Biochemist: The target is a response regulator transcription factor from Frankiaceae, possibly just one domain of it: MLRGLLAEETKTVGRLTLTPRELEVLAQVSLGLSNVETARRLTVSPETVKAYLRSIMRKLGVRNRTAAVHAARQMGMLP

The starting binder is a nanobody, numbered sequentially along its chain: QVQLVESGGGLVQSGDSLRLSCTASGRSIRAFVLGWYRQAPGKRRELVADITVGGRTNYADSVKGRFTISRDNTKDTVYLQMNSLKPEDTAVYYCNAVYILTGRQYWGKGTQVTVSS

Structure prediction before any mutation:
Amino acid sequence: MLRGLLAEETKTVGRLTLTPRELEVLAQVSLGLSNVETARRLTVSPETVKAYLRSIMRKLGVRNRTAAVHAARQMGMLP
Amino acid sequence: QVQLVESGGGLVQSGDSLRLSCTASGRSIRAFVLGWYRQAPGKRRELVADITVGGRTNYADSVKGRFTISRDNTKDTVYLQMNSLKPEDTAVYYCNAVYILTGRQYWGKGTQVTVSS
Repeated sequence: MLRGLLAEETKTVGRLTLTPRELEVLAQVSLGLSNVETARRLTVSPETVKAYLRSIMRKLGVRNRTAAVHAARQMGMLP
Repeated sequence: QVQLVESGGGLVQSGDSLRLSCTASGRSIRAFVLGWYRQAPGKRRELVADITVGGRTNYADSVKGRFTISRDNTKDTVYLQMNSLKPEDTAVYYCNAVYILTGRQYWGKGTQVTVSS
């Protein structure tokens, strides 16, 4: 019983939580940085930033970049 | 430390509605994925519904169309509106919160829902 519950919790955790890299990307985007500026700061390509943003939006359950920034503010990431 | 307290359970008849509430204390729920699970006697605990930080919902097939999950971040509360209840819905219902930034989970103690025919 408890073990089955833990297995379900693990699946939820992996599916819906942000990775450290996703958190870094979300933080930069929430400050207003473009994909190019974010890529430069994180030493990745703009295409990689775009892929991270897609994953972030899916995990947060939001439809666009503006909604992702709003969610970040609601979570207390920004003033 | 997050504490979750469920309320709204009870004994009802088939076809009735109930609304469960789960209120969090200790931290704002804004950064949590929230969910309802249920466990009937002799069965595994199963996911009933969850709702993401951004408000996207997911439902078990057995409750889709009858149950609605919602959240009110200003009240630190998640709700489960249960319509058209069936005897098969009889279970203890548990509130769950998962912190999106670390995956840490918190559980309520549960509230009993009993649906008689």

Where is the site?

Structural biologist: It is mostly helical, spanning target residues from Glu9 to Leu23, Lys59 to Val62, and His70 to Met77. All structures and outcomes here are computed, not measured. The starting nanobody has no reliable pose, so no contacts can be assigned to it.

Biochemist: What does D50S/V53T, in CDR2, do?

Structural biologist: It is predicted to weaken binding. The pose stays uncertain, so contacts offer no explanation.

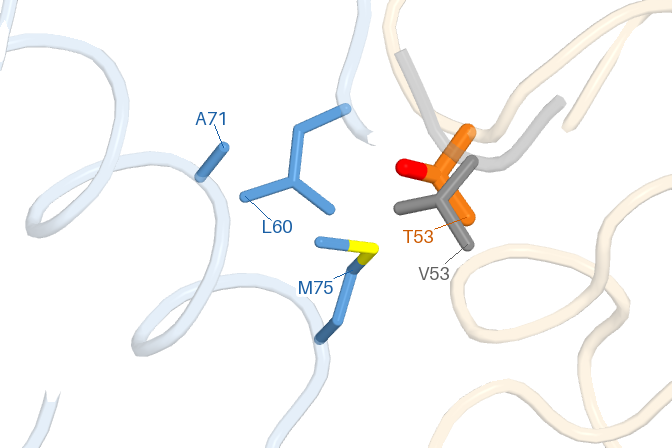
V53T near target Leu60, Ala71 and Met75, with old side chains gray, new ones orange and target residues blue. Only one of the repeated predictions is pictured each time, with dashes for its possible hydrogen bonds; a bond that most other predictions lack is treated as absent in the text.

Biochemist: And T52N/R56Q, in the same loop?

Structural biologist: This is also a poorer predicted binder than the start, again without a dependable pose.

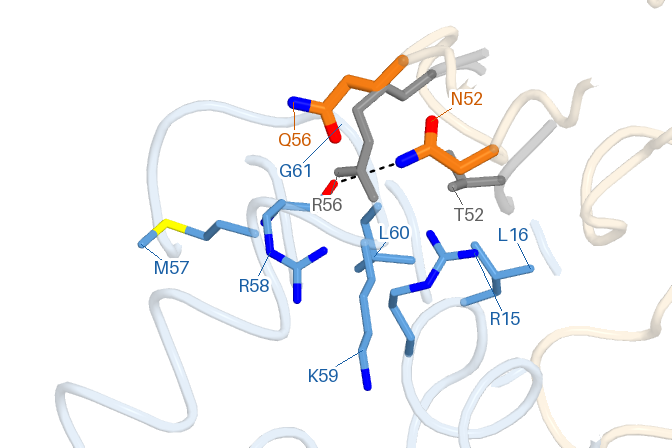
T52N/R56Q near target Leu16, Arg58, Leu60 and Gly61.

Biochemist: V33R/R56G adds an arginine to CDR1 and removes one from CDR2.

Structural biologist: Predicted binding weakens, and the placement remains unresolved. The start is still the baseline.

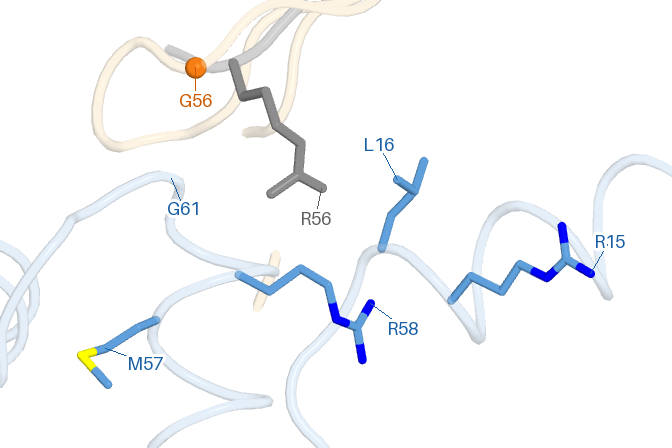
R56G near target Arg15, Arg58 and Gly61.

Biochemist: How about D50Y/Q105R, in CDR2 and CDR3?

Structural biologist: It is a far better predicted binder and becomes the baseline. A defined pose appears, with Tyr50 against target Val13 and Leu16, and Arg105 touching and hydrogen-bonding to target Thr10. An aromatic ring plausibly suits that nonpolar patch better than a carboxylate, though neither mutation can be credited alone.

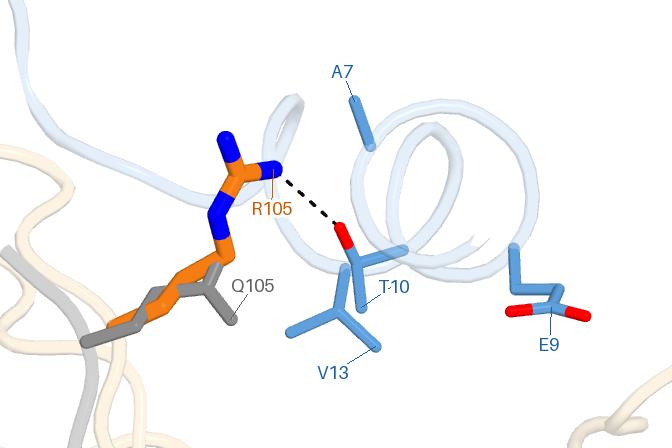
Q105R near target Glu9, Thr10 and Val13.

Biochemist: Gly103 in CDR3 only grazes target Thr17. What happens with G103V?

Structural biologist: It is predicted to weaken binding greatly. The pose becomes unreliable, perhaps because the loop needs glycine's flexibility or lacks room for a branched side chain.

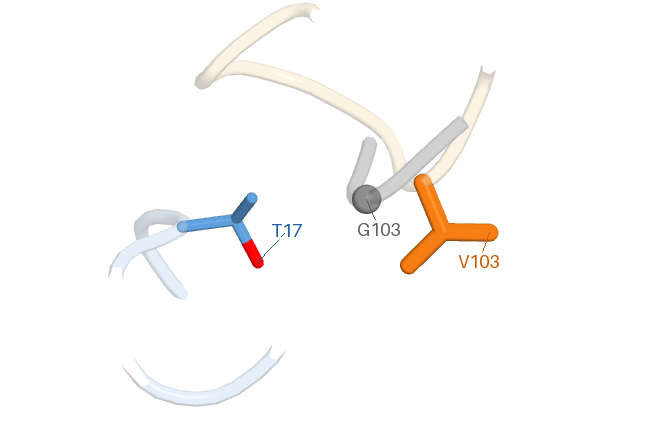
G103V near target Thr17.

Biochemist: In CDR1, Arg30 rests on target Gln74, and Ala31 on Met75. What about R30Y/A31G?

Structural biologist: The pair is predicted to strengthen binding and joins the baseline. Tyr30 covers target Ala71, Gln74 and Met75, while Gly31 just brushes Met75. Binder Val53 loses Met75, but Ile100 gains it, along with Leu16 and Lys59. The broad ring and the closer-fitting CDR3 may both contribute.

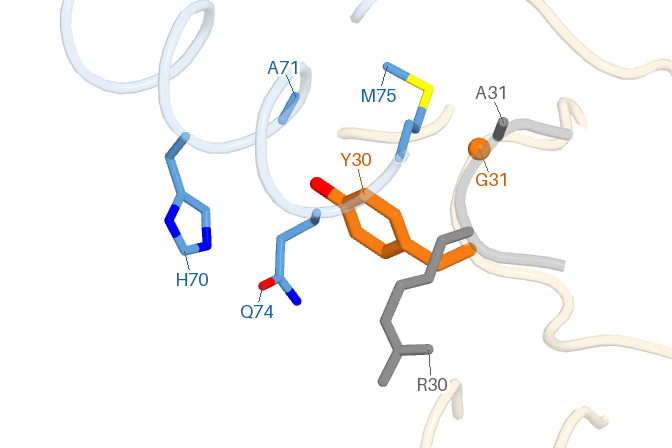
R30Y/A31G near target Ala71, Gln74 and Met75.

Biochemist: Then I100P/L101K. Ile100 contacts target Leu16, Thr17, Lys59, Leu60 and Met75, and bonds backbone to backbone with Leu18. Leu101 contacts target Leu23, Met75 and Met77.

Structural biologist: That gives a much poorer predicted binder, with no trustworthy pose. Proline lacks a backbone NH, and lysine brings charge to a hydrophobic pocket, so either could be responsible.

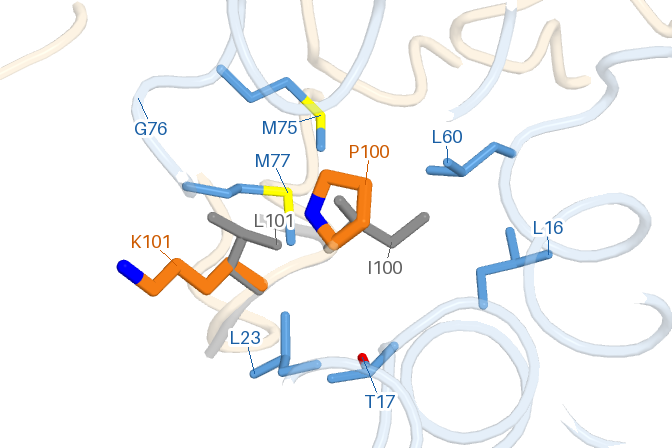
I100P/L101K near target Leu16, Leu23, Leu60 and Met75.

Biochemist: Y30H/R56S changes the tyrosine lying on target Ala71, Gln74 and Met75, and an arginine bonded to target Arg58's backbone.

Structural biologist: Predicted binding weakens sharply. His30 hardly reaches Gln74, and Ser56 bonds to target Gly61's backbone instead. Framework residues Tyr37, Leu47 and Trp107 lose contacts with target Thr10 and Val13, suggesting that the whole nanobody shifts.

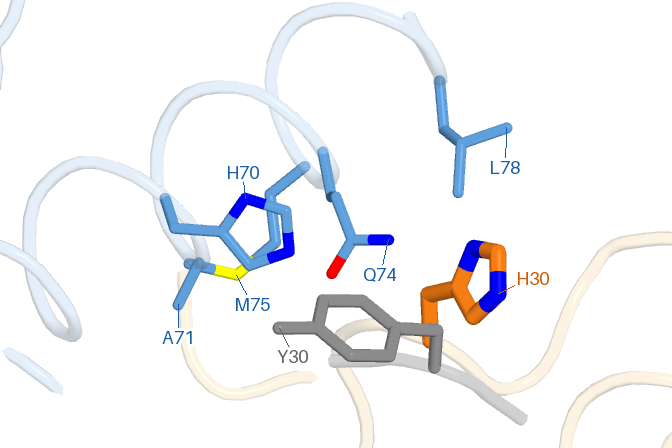
Y30H near target Ala71, Gln74 and Met75.

Biochemist: R105D reverses the charge of the residue that touches and hydrogen-bonds to target Thr10.

Structural biologist: It is a poorer predicted binder. Asp105 scarcely meets Thr10, although binder Arg45 and Trp107 pick up target Leu6. Aspartate is probably too short, and its charge may sit badly near target Glu9.

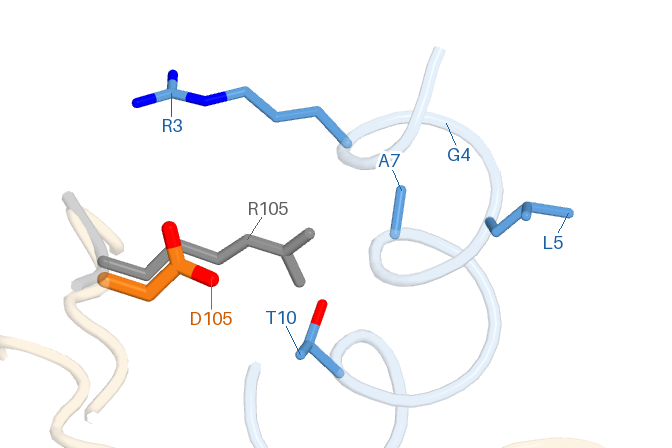
R105D near target Ala7 and Thr10.

Biochemist: What of V33S/I100N? Val33 sits on target Val13 and Leu16, and Ile100 nestles among Leu16, Leu60 and Met75.

Structural biologist: Together they are predicted to weaken binding substantially. Ser33 keeps only Leu16. Asn100 retains Leu60 and the Leu18 backbone bond, and adds hydrogen bonds to the backbones of target Leu16 and Lys59. Binder Tyr37 and Leu47 lose contacts while others form. The new polar bonds apparently cannot replace the lost hydrophobic packing.

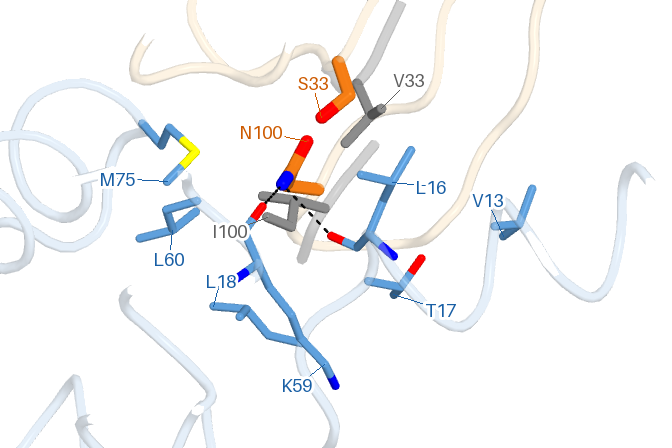
V33S/I100N near target Val13, Leu16, Lys59 and Leu60.

Biochemist: And T52L/R104A? Thr52 hydrogen-bonds to target Leu60's backbone, while Arg104 has no lasting contact.

Structural biologist: The result is a poorer predicted binder. Leu52 leans on target Leu60 and Gly61 but cannot make that bond, and Ala104 remains uninvolved. Binder Leu47 and Tyr50 lose target Val13, and Ile100 loses Leu16. The missing hydroxyl is a likely cause, though R104A could matter indirectly.

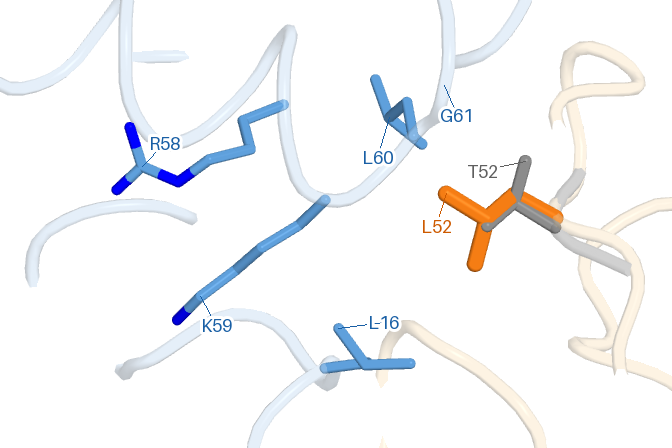
T52L near target Leu60 and Gly61.

Biochemist: Y30I/L101Y replaces the ring over target Ala71, Gln74 and Met75, and the leucine against Leu23, Met75 and Met77.

Structural biologist: It is predicted to weaken binding considerably. Ile30 keeps only Met75. Tyr101 adds target Leu18 and Ala72, bonding to the latter's backbone, but binder Tyr37 and Trp107 lose target Thr10. Lost coverage at 30 or extra bulk at 101 may tilt the nanobody.

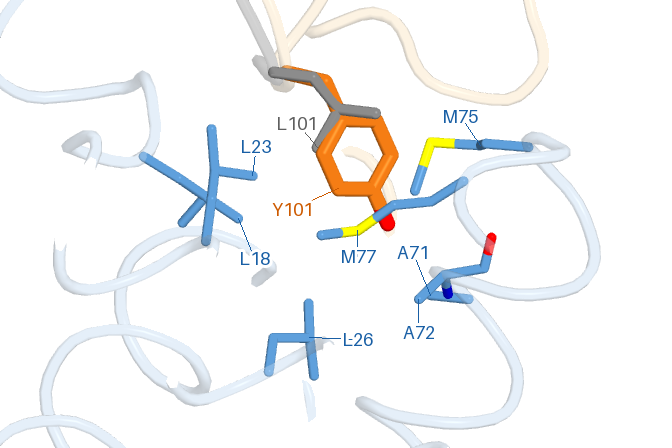
L101Y near target Leu18, Leu23, Ala72 and Met75.

Biochemist: Val98, in CDR3, lies against target Val13. How does V98N fare?

Structural biologist: It is a better predicted binder, and is carried forward. Asn98 keeps Val13 and hydrogen-bonds to target Thr17, which binder Ile100 stops touching. The amide seems to supply a polar partner without sacrificing the existing packing.

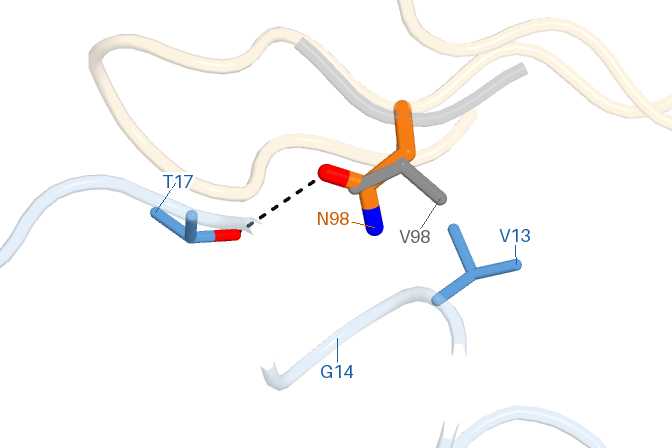
V98N near target Val13 and Thr17.

Biochemist: T52W puts a large ring in place of the threonine bonded to target Leu60's backbone.

Structural biologist: This alone makes a far poorer predicted binder. Trp52 lies on target Leu16 and Lys59, without the bond. Binder Tyr99 and Ile100 gain contacts, but Val33 loses target Val13, Tyr37 loses Thr10, and Arg45 loses its salt bridge with Glu9. As with leucine, a bulkier residue appears to displace the interface.

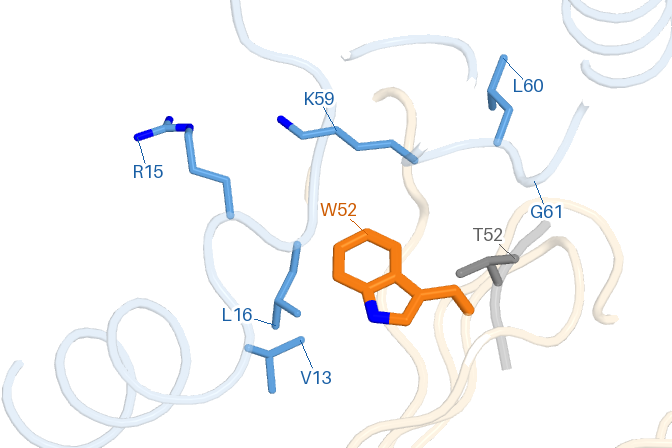
T52W near target Leu16, Lys59 and Leu60.

Biochemist: What about Y30N/Y99P? Tyr30 still covers target Ala71, Gln74 and Met75, while Tyr99 only skims Thr17 and Met75.

Structural biologist: Predicted binding weakens greatly. Asn30 trades that packing for a hydrogen bond to Gln74's backbone, and Pro99's backbone bonds to Thr17. Binder Ile100 gains target Leu18, but the Arg45 salt bridge disappears. Losing the ring at 30 may be costly, though proline could also distort CDR3.

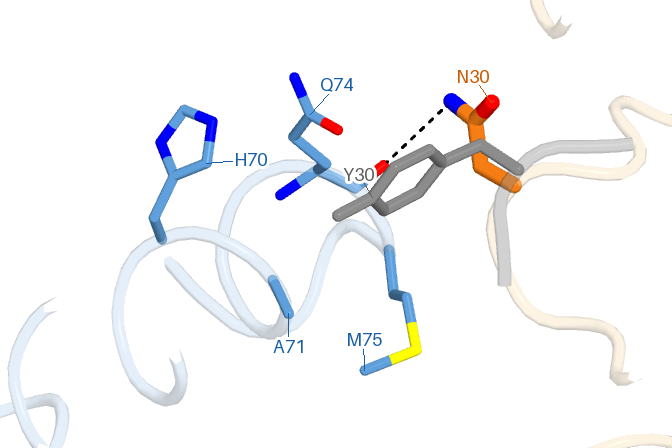
Y30N near target Ala71, Gln74 and Met75.

Biochemist: In this baseline Arg105 simply rests on target Thr10. What does R105W do?

Structural biologist: Predicted binding is essentially unchanged, so arginine stays. Trp105 touches target Thr10, Val13 and Gly14. Taken with the aspartate result, this suggests that reach matters more here than positive charge.

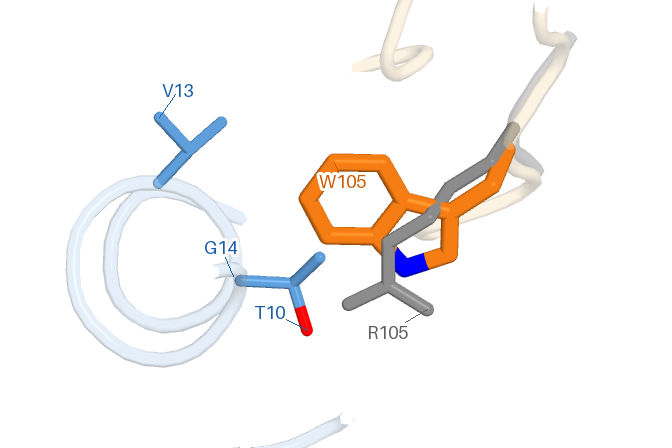
R105W near target Thr10, Val13 and Gly14.

Biochemist: Which design comes out best overall?

Structural biologist: The one carrying R30Y/A31G/D50Y/V98N/Q105R, a far better predicted binder than the start, with a confidently modelled interface: QVQLVESGGGLVQSGDSLRLSCTASGRSIYGFVLGWYRQAPGKRRELVAYITVGGRTNYADSVKGRFTISRDNTKDTVYLQMNSLKPEDTAVYYCNANYILTGRRYWGKGTQVTVSS

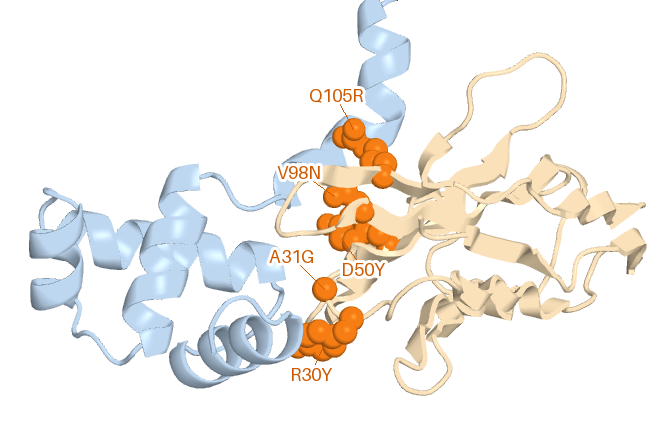
The whole final complex, with the target pale blue, the binder pale orange and side chains that differ from the start as orange spheres.

Biochemist: So what does this target want from a binder?

Structural biologist: The predictions favor hydrophobic packing with a few well-placed polar bonds. Binder Ile100 and Leu101 fill the surface formed by target Leu16, Leu23, Leu60 and Met75. Val33 and Tyr50 cover target Val13 and Leu16, and Tyr30 spans Ala71, Gln74 and Met75. Small polar residues suit positions 52 and 98, with threonine bonding to target Leu60's backbone and asparagine to Thr17. Position 105 takes a large side chain against target Thr10, while framework Tyr37, Arg45, Leu47 and Trp107 hold the stretch from target Glu9 to Val13.

The predictions argue against tryptophan at 52, valine at 103 and aspartate at 105. On the less certain evidence of paired mutations, they also disfavor smaller residues at 30, polar ones at 33 or 100, lysine or tyrosine at 101, and proline at 99 or 100. A new local contact is not enough if the rest of the interface slips.